Editing a nanobody against methylated-DNA--[protein]-cysteine S-methyltransferase

Target sequence: MSELSIVSLRDKVYELMAQLPEGKVTTYGDLAAMAGYPYAARQVGQIAHGGPISLPWHRLVNAKGGLATGFPDGQESQRQLLKQDGIICDESYRVIDFDERRWRPKL

Starting nanobody, numbered sequentially along the chain: DVQLQASGGGSVQAGGSLRLSCVASQNLSSDALLGWYRQVPGSQRERVALIFRESTFYAGSVEGRFTISRDNAKNSIYLQMNNLKPEDSAVYYCRAYDGRSYWGQGTQVTVSS

Predicted complex (target, then binder):
């Protein structure tokens, strides 16, 4: 991706994360697609890694509802943060009722 | 530990205006996610407006009528509410999020027809 595309992707990902409500999750692929770069899910992961602490990165999960293996302080830390939002995960660190929890904002 | 004090609520006739204020006890990070929410008894608290850096976002029901703003020098968040409708009646809460969530205690807005 060009430098301009990376900046555009990052800015749009930040704006989407700011709007992600409590009780919902999103995926790396969904953010990439909503930002206009549908094949850039890996780059979204890199953006999340260095992103502002004020954005709800704990609500970002993989395409199967799985928690991030590289989450700061581990997947159990992410699970506890999601629990505070009312989101329950199973023993394998996957969001329960993932289809229902998956954020689908208006375009 | 940040405390938020909300004010500016009151009673107003439909079509009127109110300006809500929310003052933080400490400096808010320039990267803080700030917002206004409202709740009618018996309903879930709903998001009304958000501000993150230079970007603002609004619920569809208030877009074009409400404006969120911030004043970093005064550690304050504002909600200018114009052309108020009876359905805007609620308790309004400010929120600051910087990795932890801080809520104001709310201010009542009542709009008469």
């Amino acid at each position: 991706m060009s430098e301009l595309s990376i900046v555009s992707l990052r800015d749009k990902v930040y704006e989407l994360m700011a709007q992600l409500p409590e009780g919902k999750v999103t995926t790396y692929g969904d953010l990439a697609a909503m930002a206009g770069y549908p094949y850039a899910a890996r780059q979204v992961g890199q953006i999340a890694h260095g992103g502002p602490i004020s954005l709800p990165w704990h609500r970002l999960v993989n395409a199967k509802g799985g928690l991030a293996t590289g989450f700061p302080d581990g997947q159990e830390s992410q699970r506890q943060l999601l629990k505070q939002d009312g989101i329950i995960c199973d023993e394998s660190y996957r969001v329960i009722d993932f289809d229902e929890r998956r954020w689908r904002p208006k375009l | 530990d940040v405390q938020l004090q909300a004010s500016g609520g009151g009673s107003v006739q439909a079509g009127g205006s109110l300006r809500l204020s929310c003052v933080a006890s400490q400096n808010l990070s320039s990267d803080a996610l700030l917002g206004w929410y409202r709740q009618v008894p018996g309903s879930q608290r709903e998001r009304v407006a958000l501000i993150f850096r230079e970007s603002t976002f609004y619920a569809g029901s208030v877009e074009g009528r409400f404006t969120i703003s911030r004043d970093n020098a005064k550690n304050s968040i504002y909600l200018q509410m114009n052309n108020l409708k009876p359905e805007d009646s609620a308790v309004y809460y400010c929120r600051a999020y910087d990795g932890r969530s801080y809520w104001g205690q709310g201010t009542q807005v009542t709009v008469s027809s």

All structures, and every gain, loss or lack of change in binding, were computed rather than measured.

The first mutant combined p.Glu54Lys and p.Ser55Lys in CDR2, which likely made the nanobody a tighter binder. Ser55 had hydrogen-bonded to the target's helical Glu15, whereas Lys55 lay against it and formed a salt bridge. Binder position 54 had no lasting contact before or after. Added positive charge plausibly suited this acidic site, although the edits were not tested separately. This mutant became the template, the best design so far and the basis for further edits.

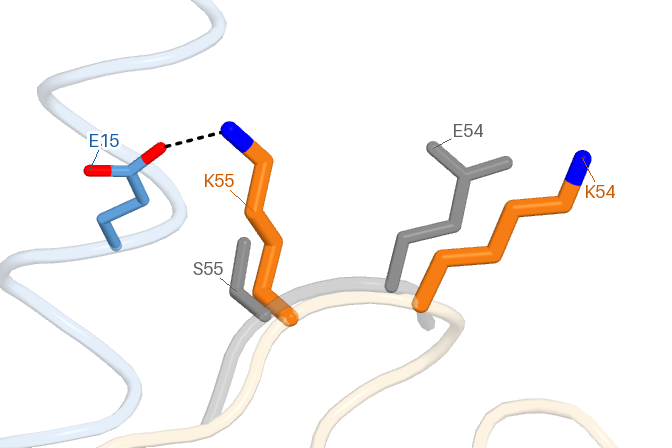
The p.Glu54Lys and p.Ser55Lys edits with target Glu15; old side chains are gray, new ones orange and target residues blue. Dashes in these pictures mark polar contacts in a single prediction; the text follows the consensus of the predictions, so the two can differ.

When p.Gly99Glu was applied to CDR3, binding was predicted to weaken. Glycine had only grazed the target's loop residue Ile53, while glutamate rested against it. The fuller contact did not explain the loss, and the template kept glycine.

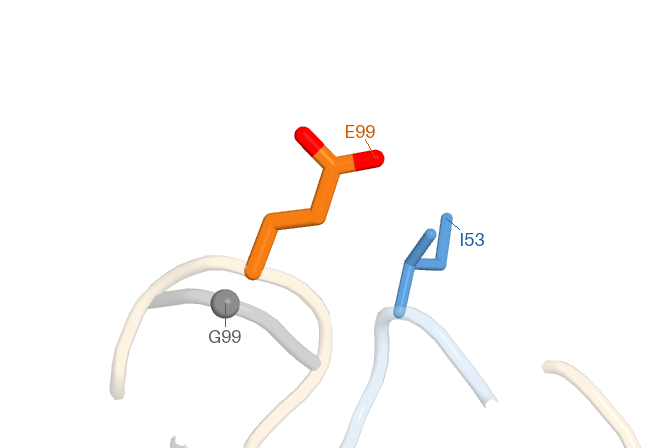
The p.Gly99Glu edit with target Ile53.

With p.Phe52Tyr in CDR2, modelled binding held about steady. Phe52 had touched the target's Ala18, Pro52 and Leu55, a nonpolar patch where helix meets loop. Tyrosine kept Ala18 and Leu55 but lost Pro52. The shared aromatic ring apparently sufficed here, and the template was unchanged.

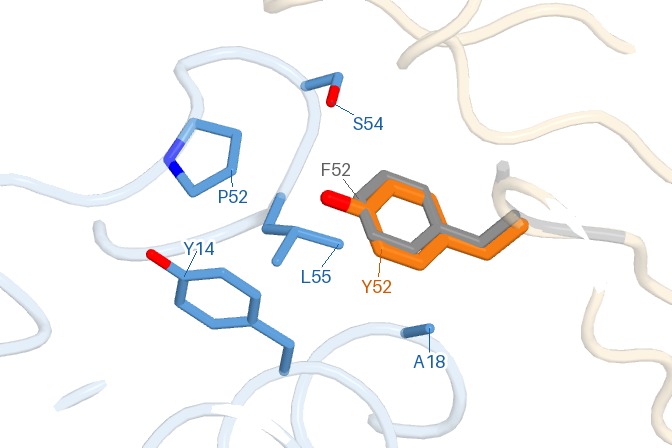
The p.Phe52Tyr edit with target Tyr14, Ala18, Pro52 and Leu55.

Once p.Ala32Ser in CDR1 and p.Leu50Phe in CDR2 were introduced together, the predicted interaction weakened. Residue 32 skimmed the target's Ser54 either way, while Phe50 added the target's Ala18 to leucine's contact with Gln19. Elsewhere, binder Arg53 met the target's Tyr14, and framework Arg47 stopped resting against Gln19. Neither edit could be blamed individually, and neither was kept.

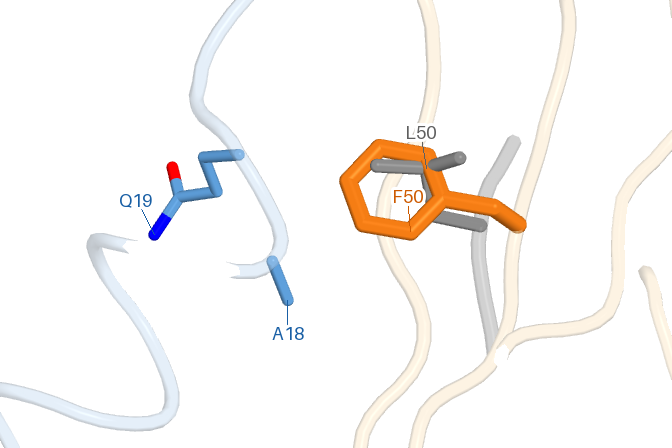
The p.Leu50Phe edit with target Ala18 and Gln19.

The CDR2 pair p.Phe52Ala and p.Phe57Tyr likely made a far looser binder, which could not be placed reliably on the target. In the template, Phe52 covered the nonpolar patch and Phe57 lay across the target's Glu15 and Gln19. Removing the first ring, adding a hydroxyl to the second, or both could have been responsible. The pair was discarded.

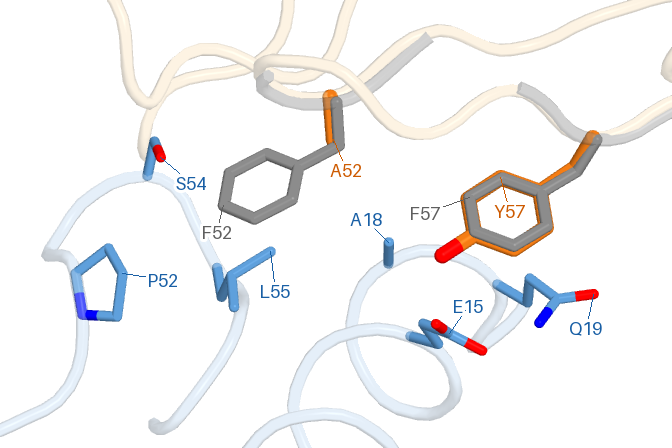
The p.Phe52Ala and p.Phe57Tyr edits laid onto the template's pose, with target Glu15, Ala18, Gln19, Pro52 and Leu55.

When p.Tyr97Trp was applied to CDR3, binding was expected to weaken. Tyrosine had leaned on the target's Ser54 and Pro56. Tryptophan stayed against Ser54, hydrogen-bonded to its backbone and traded Pro56 for His58. The larger ring may have fitted this loop poorly despite the new bond, and it was not adopted.

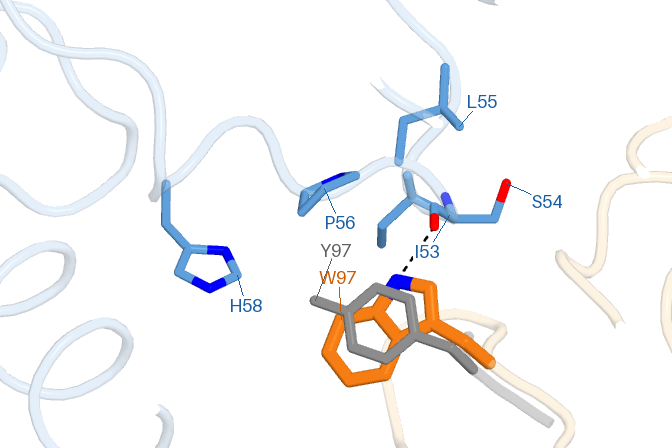
The p.Tyr97Trp edit with target Ser54, Pro56 and His58.

With p.Phe52Met, modelled binding dropped sharply, and no trustworthy complex emerged. Methionine is hydrophobic but flexible, so greasiness alone seemed unable to replace a flat ring against the target's Ala18, Pro52 and Leu55. Phe52 stayed.

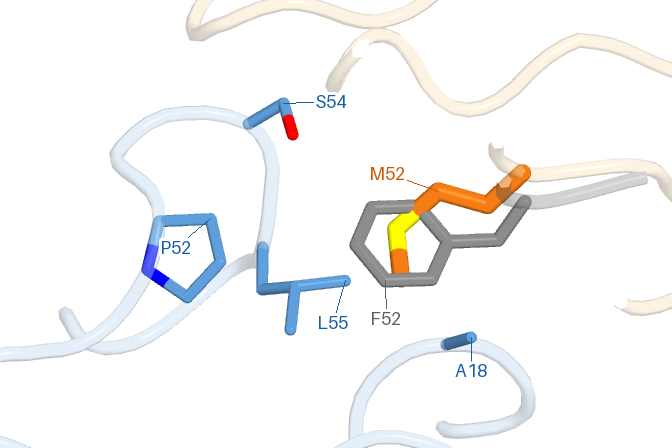
The p.Phe52Met edit laid onto the template's pose, with target Ala18, Pro52 and Leu55.

Once p.Leu33Arg was introduced in CDR1, the predicted interaction persisted largely unaltered. Arginine preserved leucine's contact with the target's Ala18, reached Leu55 and hydrogen-bonded to the backbone of Ser54, while binder Leu50 also met Ala18. However, its positive charge came near the target's Arg59, and repulsion may have cancelled these gains. The template retained leucine.

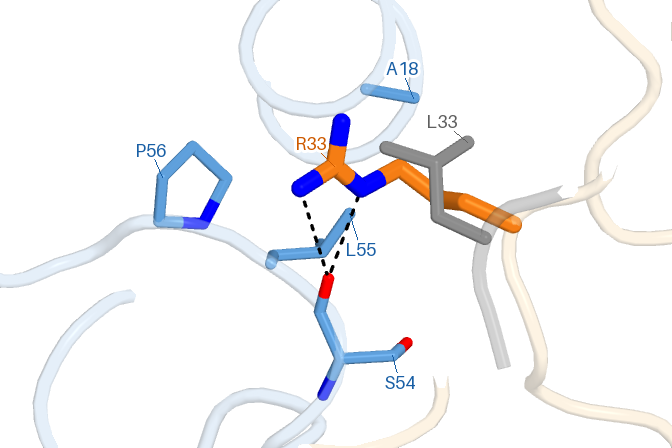
The p.Leu33Arg edit with target Ala18, Ser54 and Leu55.

The edit p.Phe57Thr likely made the nanobody a much looser binder, leaving its position on the target uncertain. Short, branched threonine presumably could not span the target's Glu15 and Gln19, a helical turn apart, as the ring had. It was rejected.

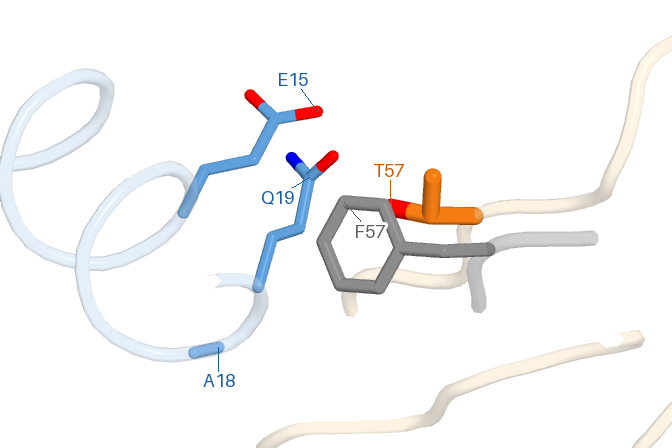
The p.Phe57Thr edit with target Glu15, Ala18 and Gln19.

When p.Phe57Arg was applied, binding was predicted to weaken greatly, again without a dependable docking arrangement. Arginine could in principle have paired with the target's Glu15, but length and complementary charge were apparently no substitute for the ring's flat face. The template stood.

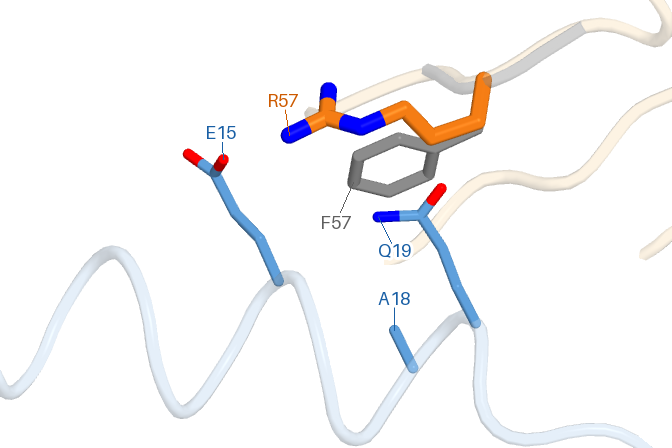
The p.Phe57Arg edit laid onto the template's pose, with target Glu15, Ala18 and Gln19.

With p.Phe57Gly, computed binding fell steeply, and the complex could not be modelled with confidence. Glycine left no side chain to cover the target's Glu15 and Gln19. Together with the threonine and arginine mutants, this suggested that Phe57 was an anchor, and it remained in place.

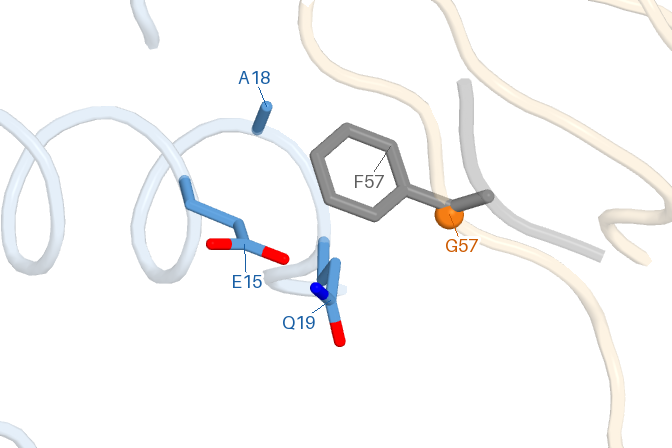
The p.Phe57Gly edit with target Glu15, Ala18 and Gln19.

Once p.Lys55Leu was introduced, the predicted interaction weakened severely, and no credible binding mode was found. Leucine could offer nonpolar contact but no counterpart to lysine's salt bridge with the target's Glu15. That carboxylate probably needed a polar partner, as serine and lysine had both been. Lys55 was kept.

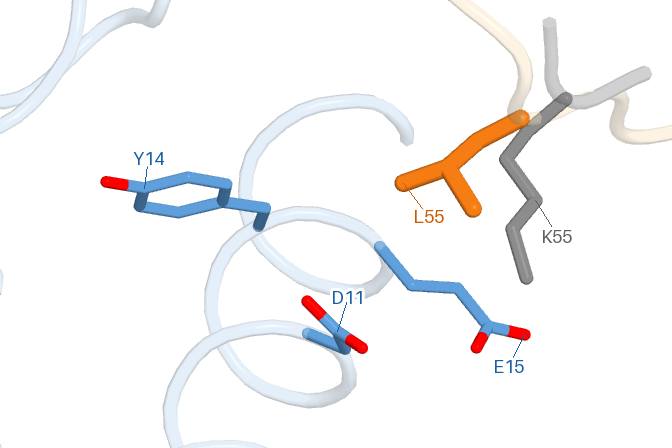
The p.Lys55Leu edit with target Asp11, Tyr14 and Glu15.

The edit p.Tyr97Thr likely made the nanobody a far tighter binder. Threonine gave up tyrosine's contact with the target's Pro56 but stayed against Ser54, and binder Phe52 now reached the target's Tyr14. Shedding bulk in CDR3 may have let CDR2 settle better against the helix, a reading consistent with the tryptophan mutant. This mutant became the template.

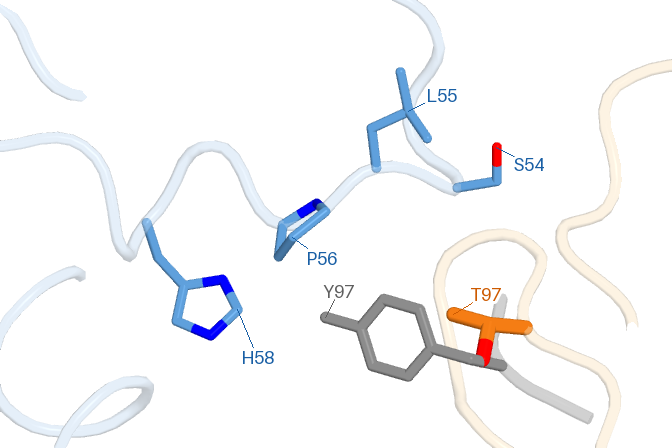
The p.Tyr97Thr edit with target Ser54 and Pro56.

When the reversion p.Thr97Tyr was applied along with p.Ser101Thr in CDR3, binding was expected to weaken. Tyrosine touched the target's Leu55 as well as Ser54, and Thr101 brushed the target's Glu22, where serine had made no stable contact. The loss fitted a preference for a small residue at 97, although a contribution from Thr101 could not be excluded. Both edits were dropped.

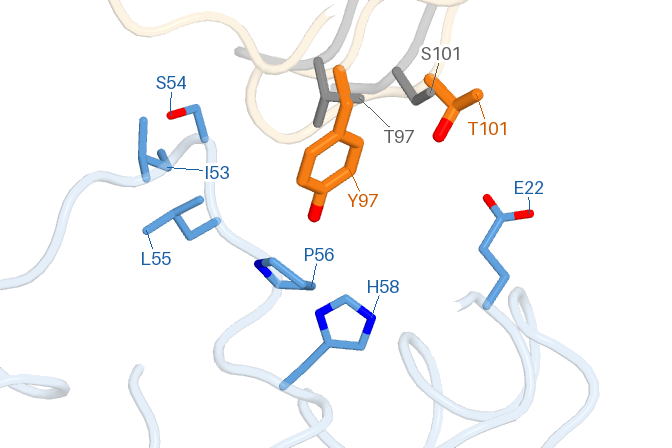
The p.Thr97Tyr and p.Ser101Thr edits with target Glu22, Ser54 and Leu55.

With p.Phe52Tyr, now on the Thr97 template, modelled binding dropped markedly. Tyrosine again held the target's Ala18 and Leu55, but lost Tyr14 as well as Pro52. An edit that had been neutral was now costly, perhaps because the better-seated phenylalanine left little room for a hydroxyl. The template kept Phe52.

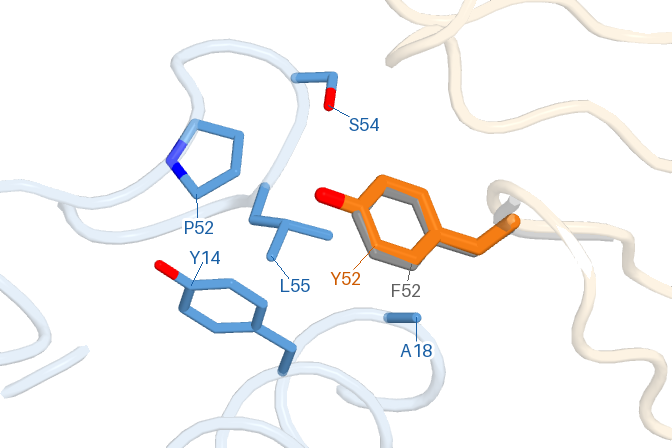
The p.Phe52Tyr edit with target Tyr14, Ala18, Pro52 and Leu55.

Once p.Gly99Glu was introduced into this template, the predicted interaction strengthened. Glycine had lightly touched the target's Ile53 and Ser54, while glutamate lay against Ile53, presumably through its methylene groups. The same contact had accompanied a loss in the Tyr97 template, so it could not alone explain the gain; nearby Thr97 may have changed how CDR3 accommodated glutamate. This mutant became the template.

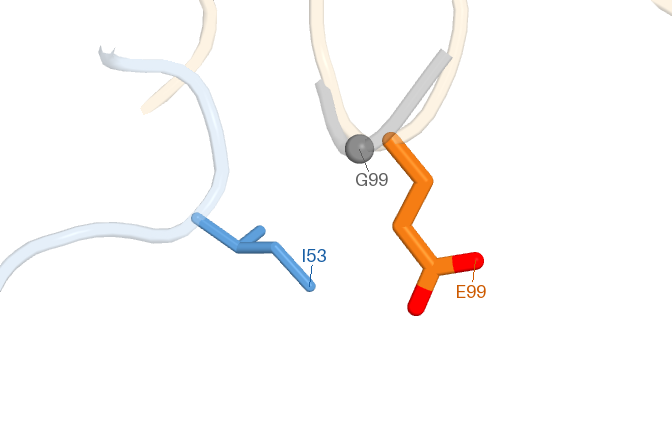
The p.Gly99Glu edit with target Ile53.

The CDR3 edit p.Arg95Asn likely made a far looser binder, for which no convincing placement was obtained. Arg95 had formed a salt bridge with the target's loop residue Glu22. Asparagine, shorter and uncharged, could not reproduce it, which probably accounted for the loss. Arg95 was retained.

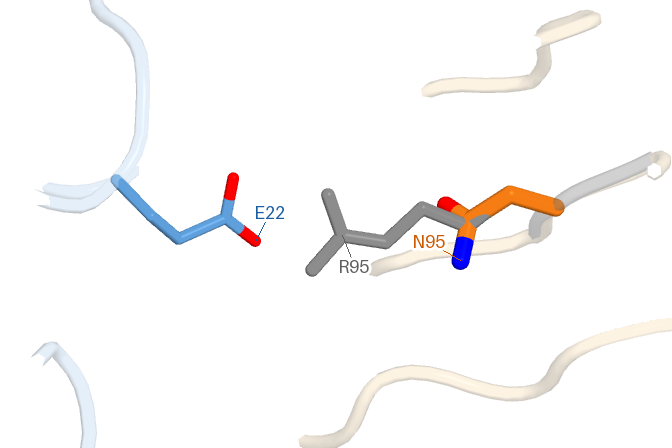
The p.Arg95Asn edit laid onto the template's pose, with target Glu22.

When p.Leu50Phe was applied alone, binding was predicted to weaken. As before, the ring added the target's Ala18 to leucine's contact with Gln19. Binder Arg47 gained a hydrogen bond to the Ala18 backbone, but binder Leu33 lost its contact with that residue. The ring may have displaced a useful neighbor, and the template kept Leu50.

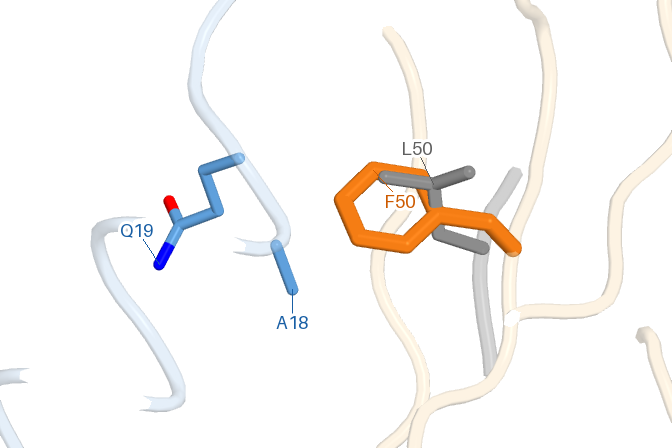
The p.Leu50Phe edit with target Ala18 and Gln19.

The best design overall carried p.Glu54Lys, p.Ser55Lys, p.Tyr97Thr and p.Gly99Glu. It was predicted to bind far better than the starting nanobody, with a confidently modelled interface.

Final sequence: DVQLQASGGGSVQAGGSLRLSCVASQNLSSDALLGWYRQVPGSQRERVALIFRKKTFYAGSVEGRFTISRDNAKNSIYLQMNNLKPEDSAVYYCRATDERSYWGQGTQVTVSS

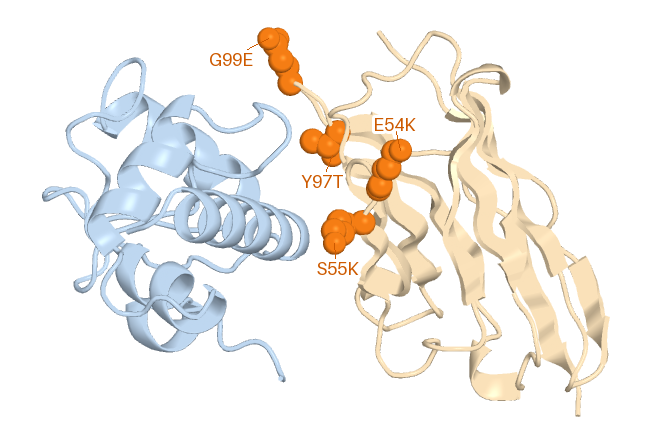
The whole final complex, with the target pale blue, the binder pale orange and side chains that differ from the start as orange spheres.

For this target, the predictions favored two aromatic anchors and two positive charges. Binder Phe52 covered the target's Tyr14, Ala18, Pro52 and Leu55, and binder Phe57 spanned Glu15 and Gln19. Binder Lys55 and Arg95 formed salt bridges with the target's Glu15 and Glu22, respectively. In support, binder Leu33 met Ala18, Leu50 met Gln19, and Arg47 and the backbone of Asp31 hydrogen-bonded to the target's Gln19 and Ser54, respectively. In CDR3, the predictions favored small threonine at 97 and, only alongside it, glutamate at 99 against the target's Ile53.

They disfavored nonaromatic residues at binder positions 52 and 57, tyrosine at 52 once Thr97 was present, leucine at 55, asparagine at 95, and bulky rings at 50 or 97. Extra contacts did not reliably improve predicted binding, and an edit's value could change with the template.